# Tuning a minibinder against a GIY-YIG domain protein

The target, a GIY-YIG domain-containing protein from Pseudomonadota: MNFTKKYKGDLYEFFLDLKRWRKFKTRHNLKWQKLRFGDASHASVPKERGIYAFTVELAPSKLPMHGYILYMGITGDTSSANLYKRYAQYLRQMKNKVGRPRVSMFLENWSDDLFFNFVPLPNPKVDLRKLEDAFLDAVIPPINIKDFSAEITAVRRAAF

The starting design, a helical minibinder of 84 residues: SEELSDKANDLAWKVVFTLMKINKEIEEKNVSEEIKEEFEELYEEYMDIEDEFFDAKYKDLPGIYKKLQKLYKKAKKLLKKINQ

This is the structural model for those sequences.
């Protein structure tokens, strides 16, 4: 919370590890679907287990279209949630504007340009946790707090 | 159960909307510091419940649902107190 107040108009750091990014592979056919994050899109989110990622997509009238993956997660692995209910949880967190530093911050700061990307994976034999780990290692999203490999953690701290 | 998970999610929405109404009333009216403190306590309680709910397993849902029911009642009482 305090670091968000200190850096109004916030500057964020994104890392690209080309080796890890290019090595990301999965045997699963990941057909990503994308919705602008907000109340209007909630009904389009399926009540399925799966993987999701929040992106910011910046397309001002004068700049080329570009975007970044901010945060990702899974739902329906061992928990009672699903993509639909997880989406609802993030909507409620956004509306309350008070919460944990990193998650609340991205919901507040980029709500106008925020997209919810998801892949329903209803087959319970698909190991969502293994898929999440592979995604995190490849993309290194700035908002995820989870431990990365020691190698990646050192690079993140040293770069800035 | 899935039915209980759906009911808990619906109840969480009722809580959030009630808290949003309370916040709006606090911003629009001169309420006592006691009312503001009570609201902050309810809000913190909600955030704790939502954190517990986030990765809850099915076995955890009955307790979470009961916590949401109690919080909802408290929130409705505070809203009534503000509106007299």
């Amino acid at each position: 919370m305090n670091f968000t107040k200190k850096y109004k108009g916030d500057l964020y750091e994104f890392f690209l590890d080309l080796k890890r990014w290019r090595k990301f592979k999965t045997r699963h056919n990941l057909k990503w679907q994308k919705l602008r994050f907000g109340d209007a899109s909630h009904a389009s989110v399926p009540k399925e287990r799966g993987i999701y990622a929040f992106t910011v997509e910046l397309a001002p009238s004068k700049l080329p279209m570009h975007g970044y993956i901010l945060y990702m997660g899974i739902t329906g692995d061992t928990s009672s949630a699903n993509l639909y209910k997880r989406y609802a949880q993030y909507l409620r967190q956004m509306k309350n504007k008070v919460g944990r530093p990193r998650v609340s911050m991205f919901l507040e700061n980029w709500s106008d340009d925020l997209f919810f990307n998801f892949v329903p994976l209803p087959n319970p034999k698909v190991d969502l946790r293994k898929l999440e780990d592979a995604f995190l290692d490849a993309v290194i999203p700035p908002i995820n707090i989870k431990d990365f490999s020691a190698e990646i953690t050192a690079v993140r701290r040293a770069a800035f | 159960s899935e039915e209980l998970s759906d009911k808990a999610n619906d109840l969480a929405w009722k809580v959030v909307f009630t808290l949003m109404k309370i916040n709006k009333e606090i911003e629009e009216k001169n309420v006592s510091e006691e009312i503001k403190e009570e609201f902050e306590e309810l809000y913190e309680e909600y955030m704790d419940i939502e954190d517990e709910f986030f990765d809850a397993k099915y076995k955890d849902l009955p307790g979470i649902y009961k916590k949401l029911q109690k919080l909802y009642k408290k929130a409705k009482k505070l809203l009534k107190k503000i509106n007299q």

The site centred on a positively charged target helix, running from K85 to K95, and its flanking loops, which carried S80 on one side and N96 and V98 on the other. The binder met it mainly with its first two helices.

All structures and outcomes here were predicted computationally, and none was tested experimentally. Each trial modified the best design so far, called the baseline, and was compared with it.

## 1. E2Q, N9D and Y43H

On the binder, E2 formed a salt bridge with target K85, N9 hydrogen-bonded to target R92, and Y43 lay against target N96 and V98, bonding to their backbones. The three replacements together were predicted to be beneficial and became the baseline.

Binder D9 now paired with target R92, while binder E50 switched from that arginine to target Q93. Binder Q2 lost its salt bridge, and H43 kept the bond to target N96. The new charge pair plausibly helped, though its contribution was not isolated.

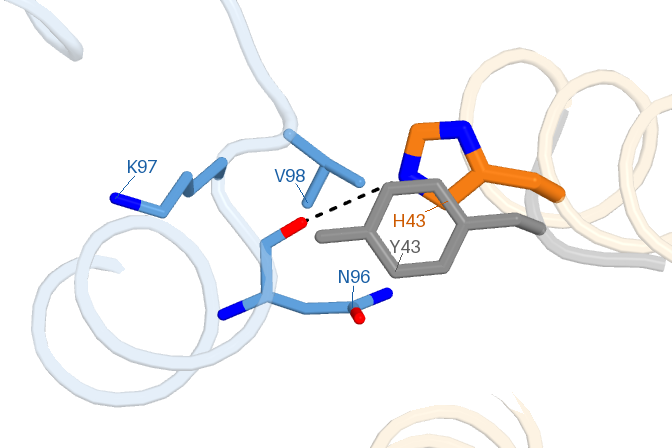
Y43H beside target N96, K97 and V98, with the old side chain gray, the new one orange and target residues blue. Throughout, dashed lines are the polar contacts of just the one model drawn; the text counts only contacts that most of the models share.

## 2. D6Y and E50L

Binder D6 paired with target K85, and binder E50 hydrogen-bonded to target Q93. The modelled interface deteriorated sharply, and the baseline stood. No reliable binding pose emerged, perhaps because neither new side chain could reproduce a carboxylate's interactions.

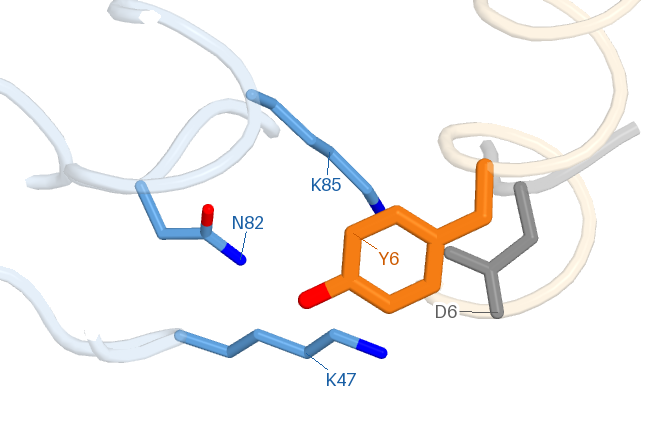
D6Y overlaid on the baseline pose, near target K47, N82 and K85.

## 3. A12S and H43F

Binder A12 rested against target R92, while binder H43 bonded to the backbone of target N96 and touched V98. The modelled interaction got much weaker, so neither replacement was kept.

Binder S12 added a hydrogen bond to target R92, and binder E50 swung back to that arginine from target Q93. The phenylalanine still contacted the loop, but losing the bond to target N96 without a substitute may have been costly.

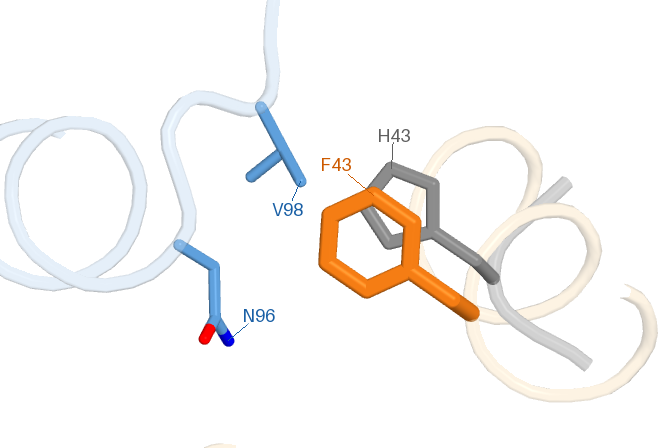
H43F beside target N96 and V98.

## 4. Q2E and F53Q

Binder Q2 only grazed target N82 and K85, as binder F53 did target Q89 and R92. The modelled interface improved, and both replacements entered the baseline.

Restoring binder E2 recovered the salt bridge with target K85, while binder Q53 remained peripheral. The charge pair is the more visible explanation, although the glutamine may also have contributed.

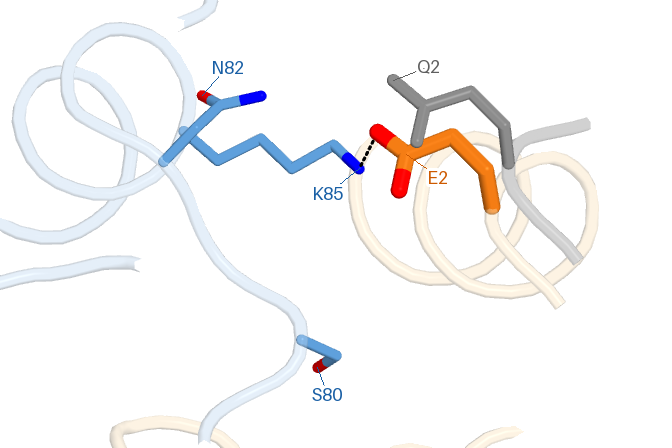
Q2E beside target S80, N82 and K85.

## 5. F54D and D55S

Binder F54 nestled against target R86, Q89 and Y90, and binder D55 formed a salt bridge with the same arginine. These replacements were predicted to be strongly deleterious and were dropped. The binder could not be placed with confidence, possibly because it had lost an aromatic contact and the neighbouring charge pair together.

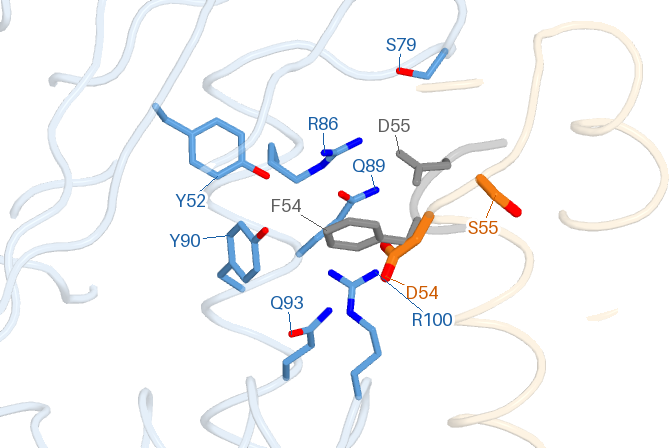
F54D and D55S overlaid on the baseline pose, near target R86, Q89 and Y90.

## 6. V16A and Q53W

Binder V16 leaned on target R92, and binder Q53 brushed target Q89 and R92. The modelled interaction got weaker, leaving the baseline unchanged.

The alanine kept its arginine contact and gained a backbone hydrogen bond to target N96, but the tryptophan made little contact. Elsewhere, binder Y46 and E50 engaged target R92, while binder E50, F54 and D55 lost interactions with target Q93, Q89 and R86, respectively. Those losses may have outweighed the gains.

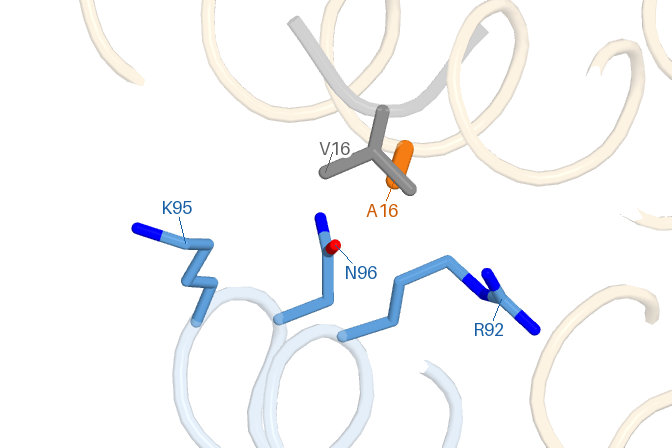
V16A beside target R92, K95 and N96.

## 7. A12S and K57L

Binder A12 sat against target R92, and K57, in a binder loop, against target T78. The pair was predicted to be neutral and was not adopted.

Both contacts survived, and binder F54 also reached target R100. Serine's apparent tolerance here suggests that H43F was the main liability in trial 3, although the backgrounds differed.

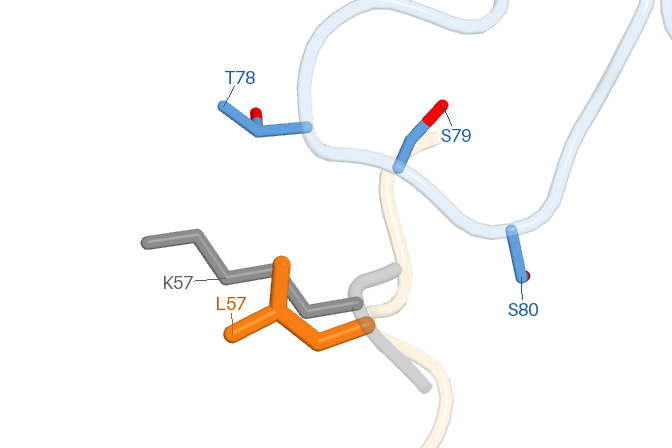
K57L beside target T78, S79 and S80.

## 8. H43L and M47D

On the binder's second helix, H43 and M47 both touched target V98, and the histidine bonded to the backbone of target N96. The modelled interaction got stronger, making this the new baseline.

Binder L43 kept the valine contact. Binder D47 hydrogen-bonded to target N96 and the R100 backbone, and formed a salt bridge with target R102. Binder D48 also paired with target R100, while binder F17 and N23 met target K95 and V98, respectively. An acid probably suited this arginine-bearing loop, and may have made the histidine's hydrogen bond dispensable.

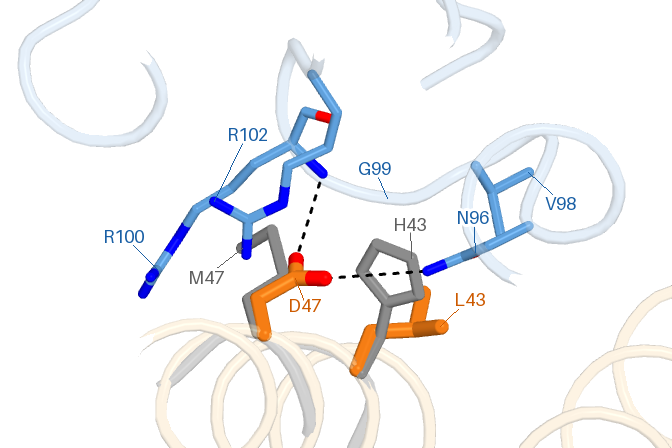
M47D and H43L near target N96, V98, G99, R100 and R102, with the old binder overlaid on the new pose.

## 9. F54L and D55R

Binder F54 covered target R86, Q89 and Y90, with binder D55 balancing the arginine's charge. The modelled interface deteriorated severely, and the variant was discarded. It had no dependable pose. Placing arginine opposite arginine likely introduced repulsion, and leucine may have substituted poorly for the flat ring.

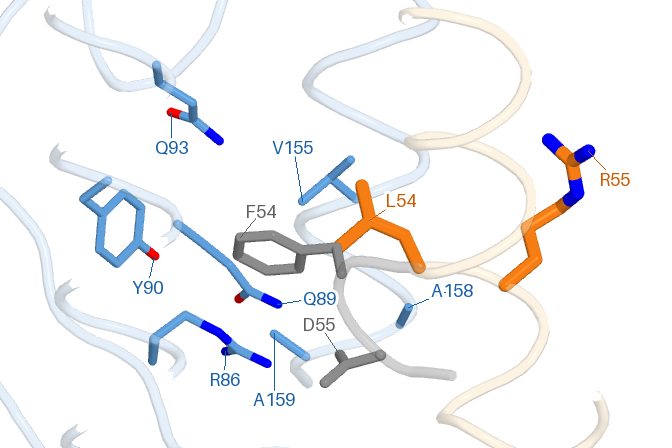
F54L and D55R overlaid on the baseline pose, near target R86, Q89 and Y90.

## 10. F17Q and A56L

Binder F17 lay along target K95, while the backbone of binder A56 hydrogen-bonded to target S80. Predicted to be highly deleterious, the pair was set aside. The pose became uncertain: leucine might have crowded a close backbone approach, or glutamine might have offered too little nonpolar surface to the lysine.

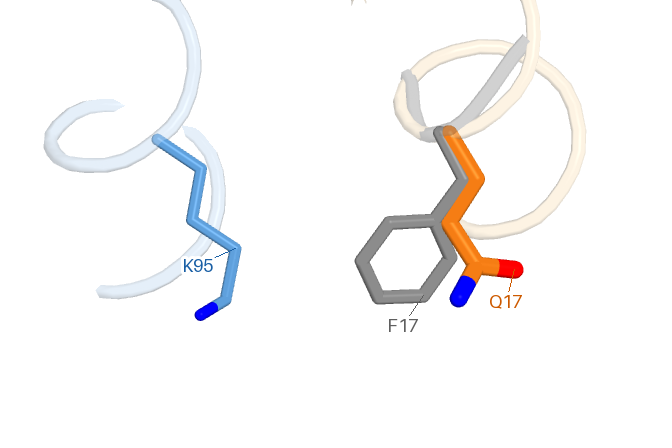
F17Q overlaid on the baseline pose, near target K95.

## 11. N23M and F54K

Binder N23 touched target V98, and binder F54 occupied the patch around target R86. The modelled interaction got far weaker, so the baseline stayed.

No trustworthy pose was found. Lysine seems a poor match for that positive patch. Every replacement of binder F54 had now accompanied a large predicted loss, though always alongside another change.

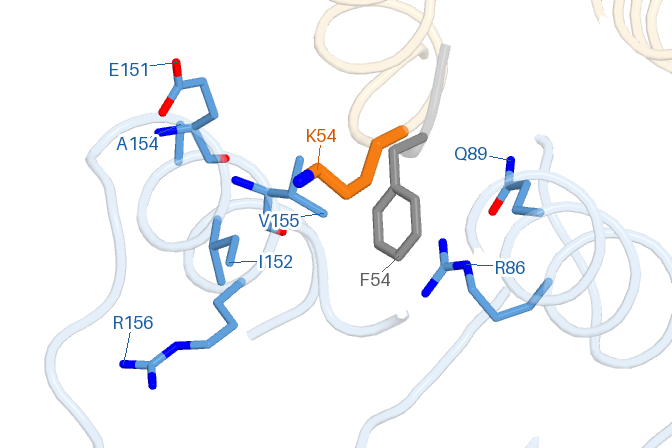
F54K overlaid on the baseline pose, near target R86, Q89 and V155.

## 12. A12L and D48R

Binder A12 fitted against target R92, and binder D48 paired with target R100. These replacements were predicted to be very deleterious and went no further. Without a credible pose the cause remained open, but leucine could have crowded one target arginine while the charge reversal repelled the other.

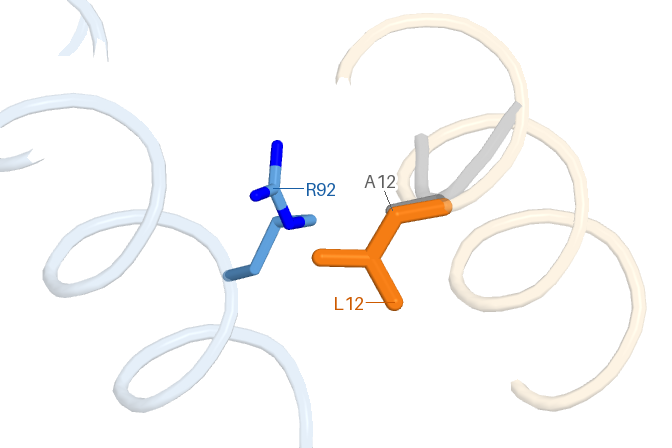
A12L overlaid on the baseline pose, near target R92.

## 13. Y46H, E50W and D55W

Binder Y46 skimmed target R92 and N96, binder E50 engaged target Q93 and R102, and binder D55 paired with target R86. The modelled interface deteriorated, and the baseline was retained.

The binder shifted. Its H46 met target N96 and V98, and its W50 spread across target Q89, Q93, V98 and G99, but its W55 found no stable partner. Binder F17, N23 and L43 also lost contacts. The new packing apparently could not repay these losses and the missing salt bridges.

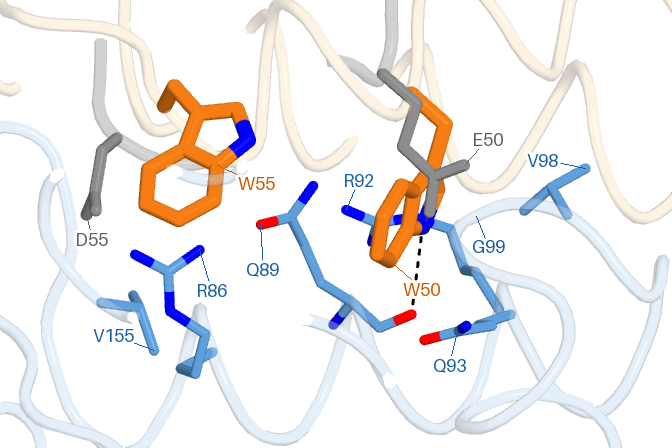
E50W and D55W near target R86, Q89, Q93, V98 and G99.

## 14. E44K and Y58M

Binder E44 scarcely reached target R100, while Y58, on the binder's third helix, rested on target S80. The modelled interaction got weaker, and neither replacement was carried forward.

The methionine preserved the serine contact, but the lysine had no lasting partner. Binder Y46 and D47 gained contact with target V98 as binder N23 and L43 lost it, and binder F17 left target K95. Added positive charge near target R100 may have prompted this rearrangement.

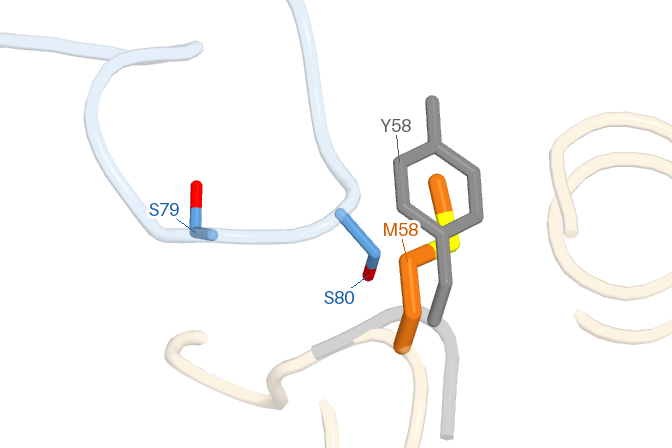
Y58M beside target S79 and S80.

## 15. S5Y and D9M

Binder S5 hydrogen-bonded to target K85 and the S80 backbone, and binder D9 paired with target R92. The modelled interface deteriorated greatly, and the baseline held. No convincing pose remained, plausibly because tyrosine was too bulky and methionine could not form the salt bridge.

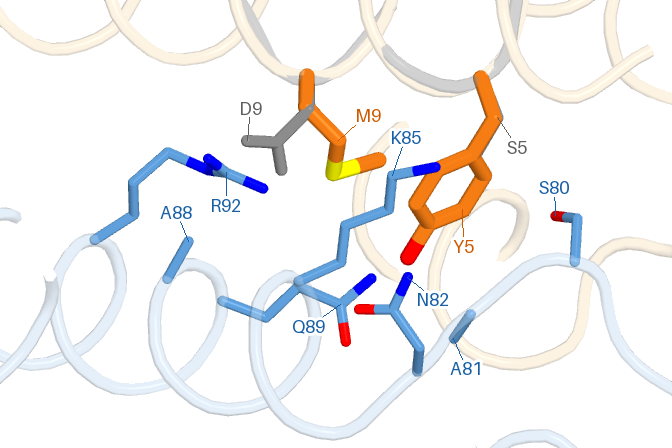
D9M and S5Y overlaid on the baseline pose, near target S80, K85 and R92.

## The final design

The best design came from trial 8. It differed from the start by N9D, Y43L, M47D and F53Q, and its confidently modelled interface was much improved.

Its sequence: SEELSDKADDLAWKVVFTLMKINKEIEEKNVSEEIKEEFEELLEEYDDIEDEQFDAKYKDLPGIYKKLQKLYKKAKKLLKKINQ

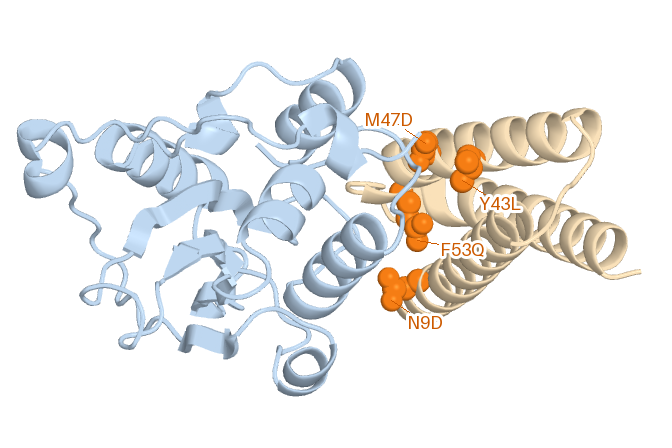
The final complex, with the target pale blue, the binder pale orange and side chains that differ from the start as orange spheres.

## What this target wants

The predictions favored acids facing the target's positive charges: binder E2 and D6 at target K85, binder D9 at target R92, binder D55 at target R86, and binder D47, D48, E50 and D51 around target R100 and R102.

The favored design also supplied nonpolar packing, with binder W13, V16, F17 and M20 along the target helix, binder F39 and L43 on target V98, and the aromatic binder F54 against target R86, Q89 and Y90. Small side chains appeared to suit binder positions 5, 12 and 56.

Because replacements always came in groups, these individual preferences remain inferences. Overall, the predictions argued against enlarging those small residues, replacing binder F54, trading interface acids for hydrophobic side chains, or placing positive charge opposite the target's arginines.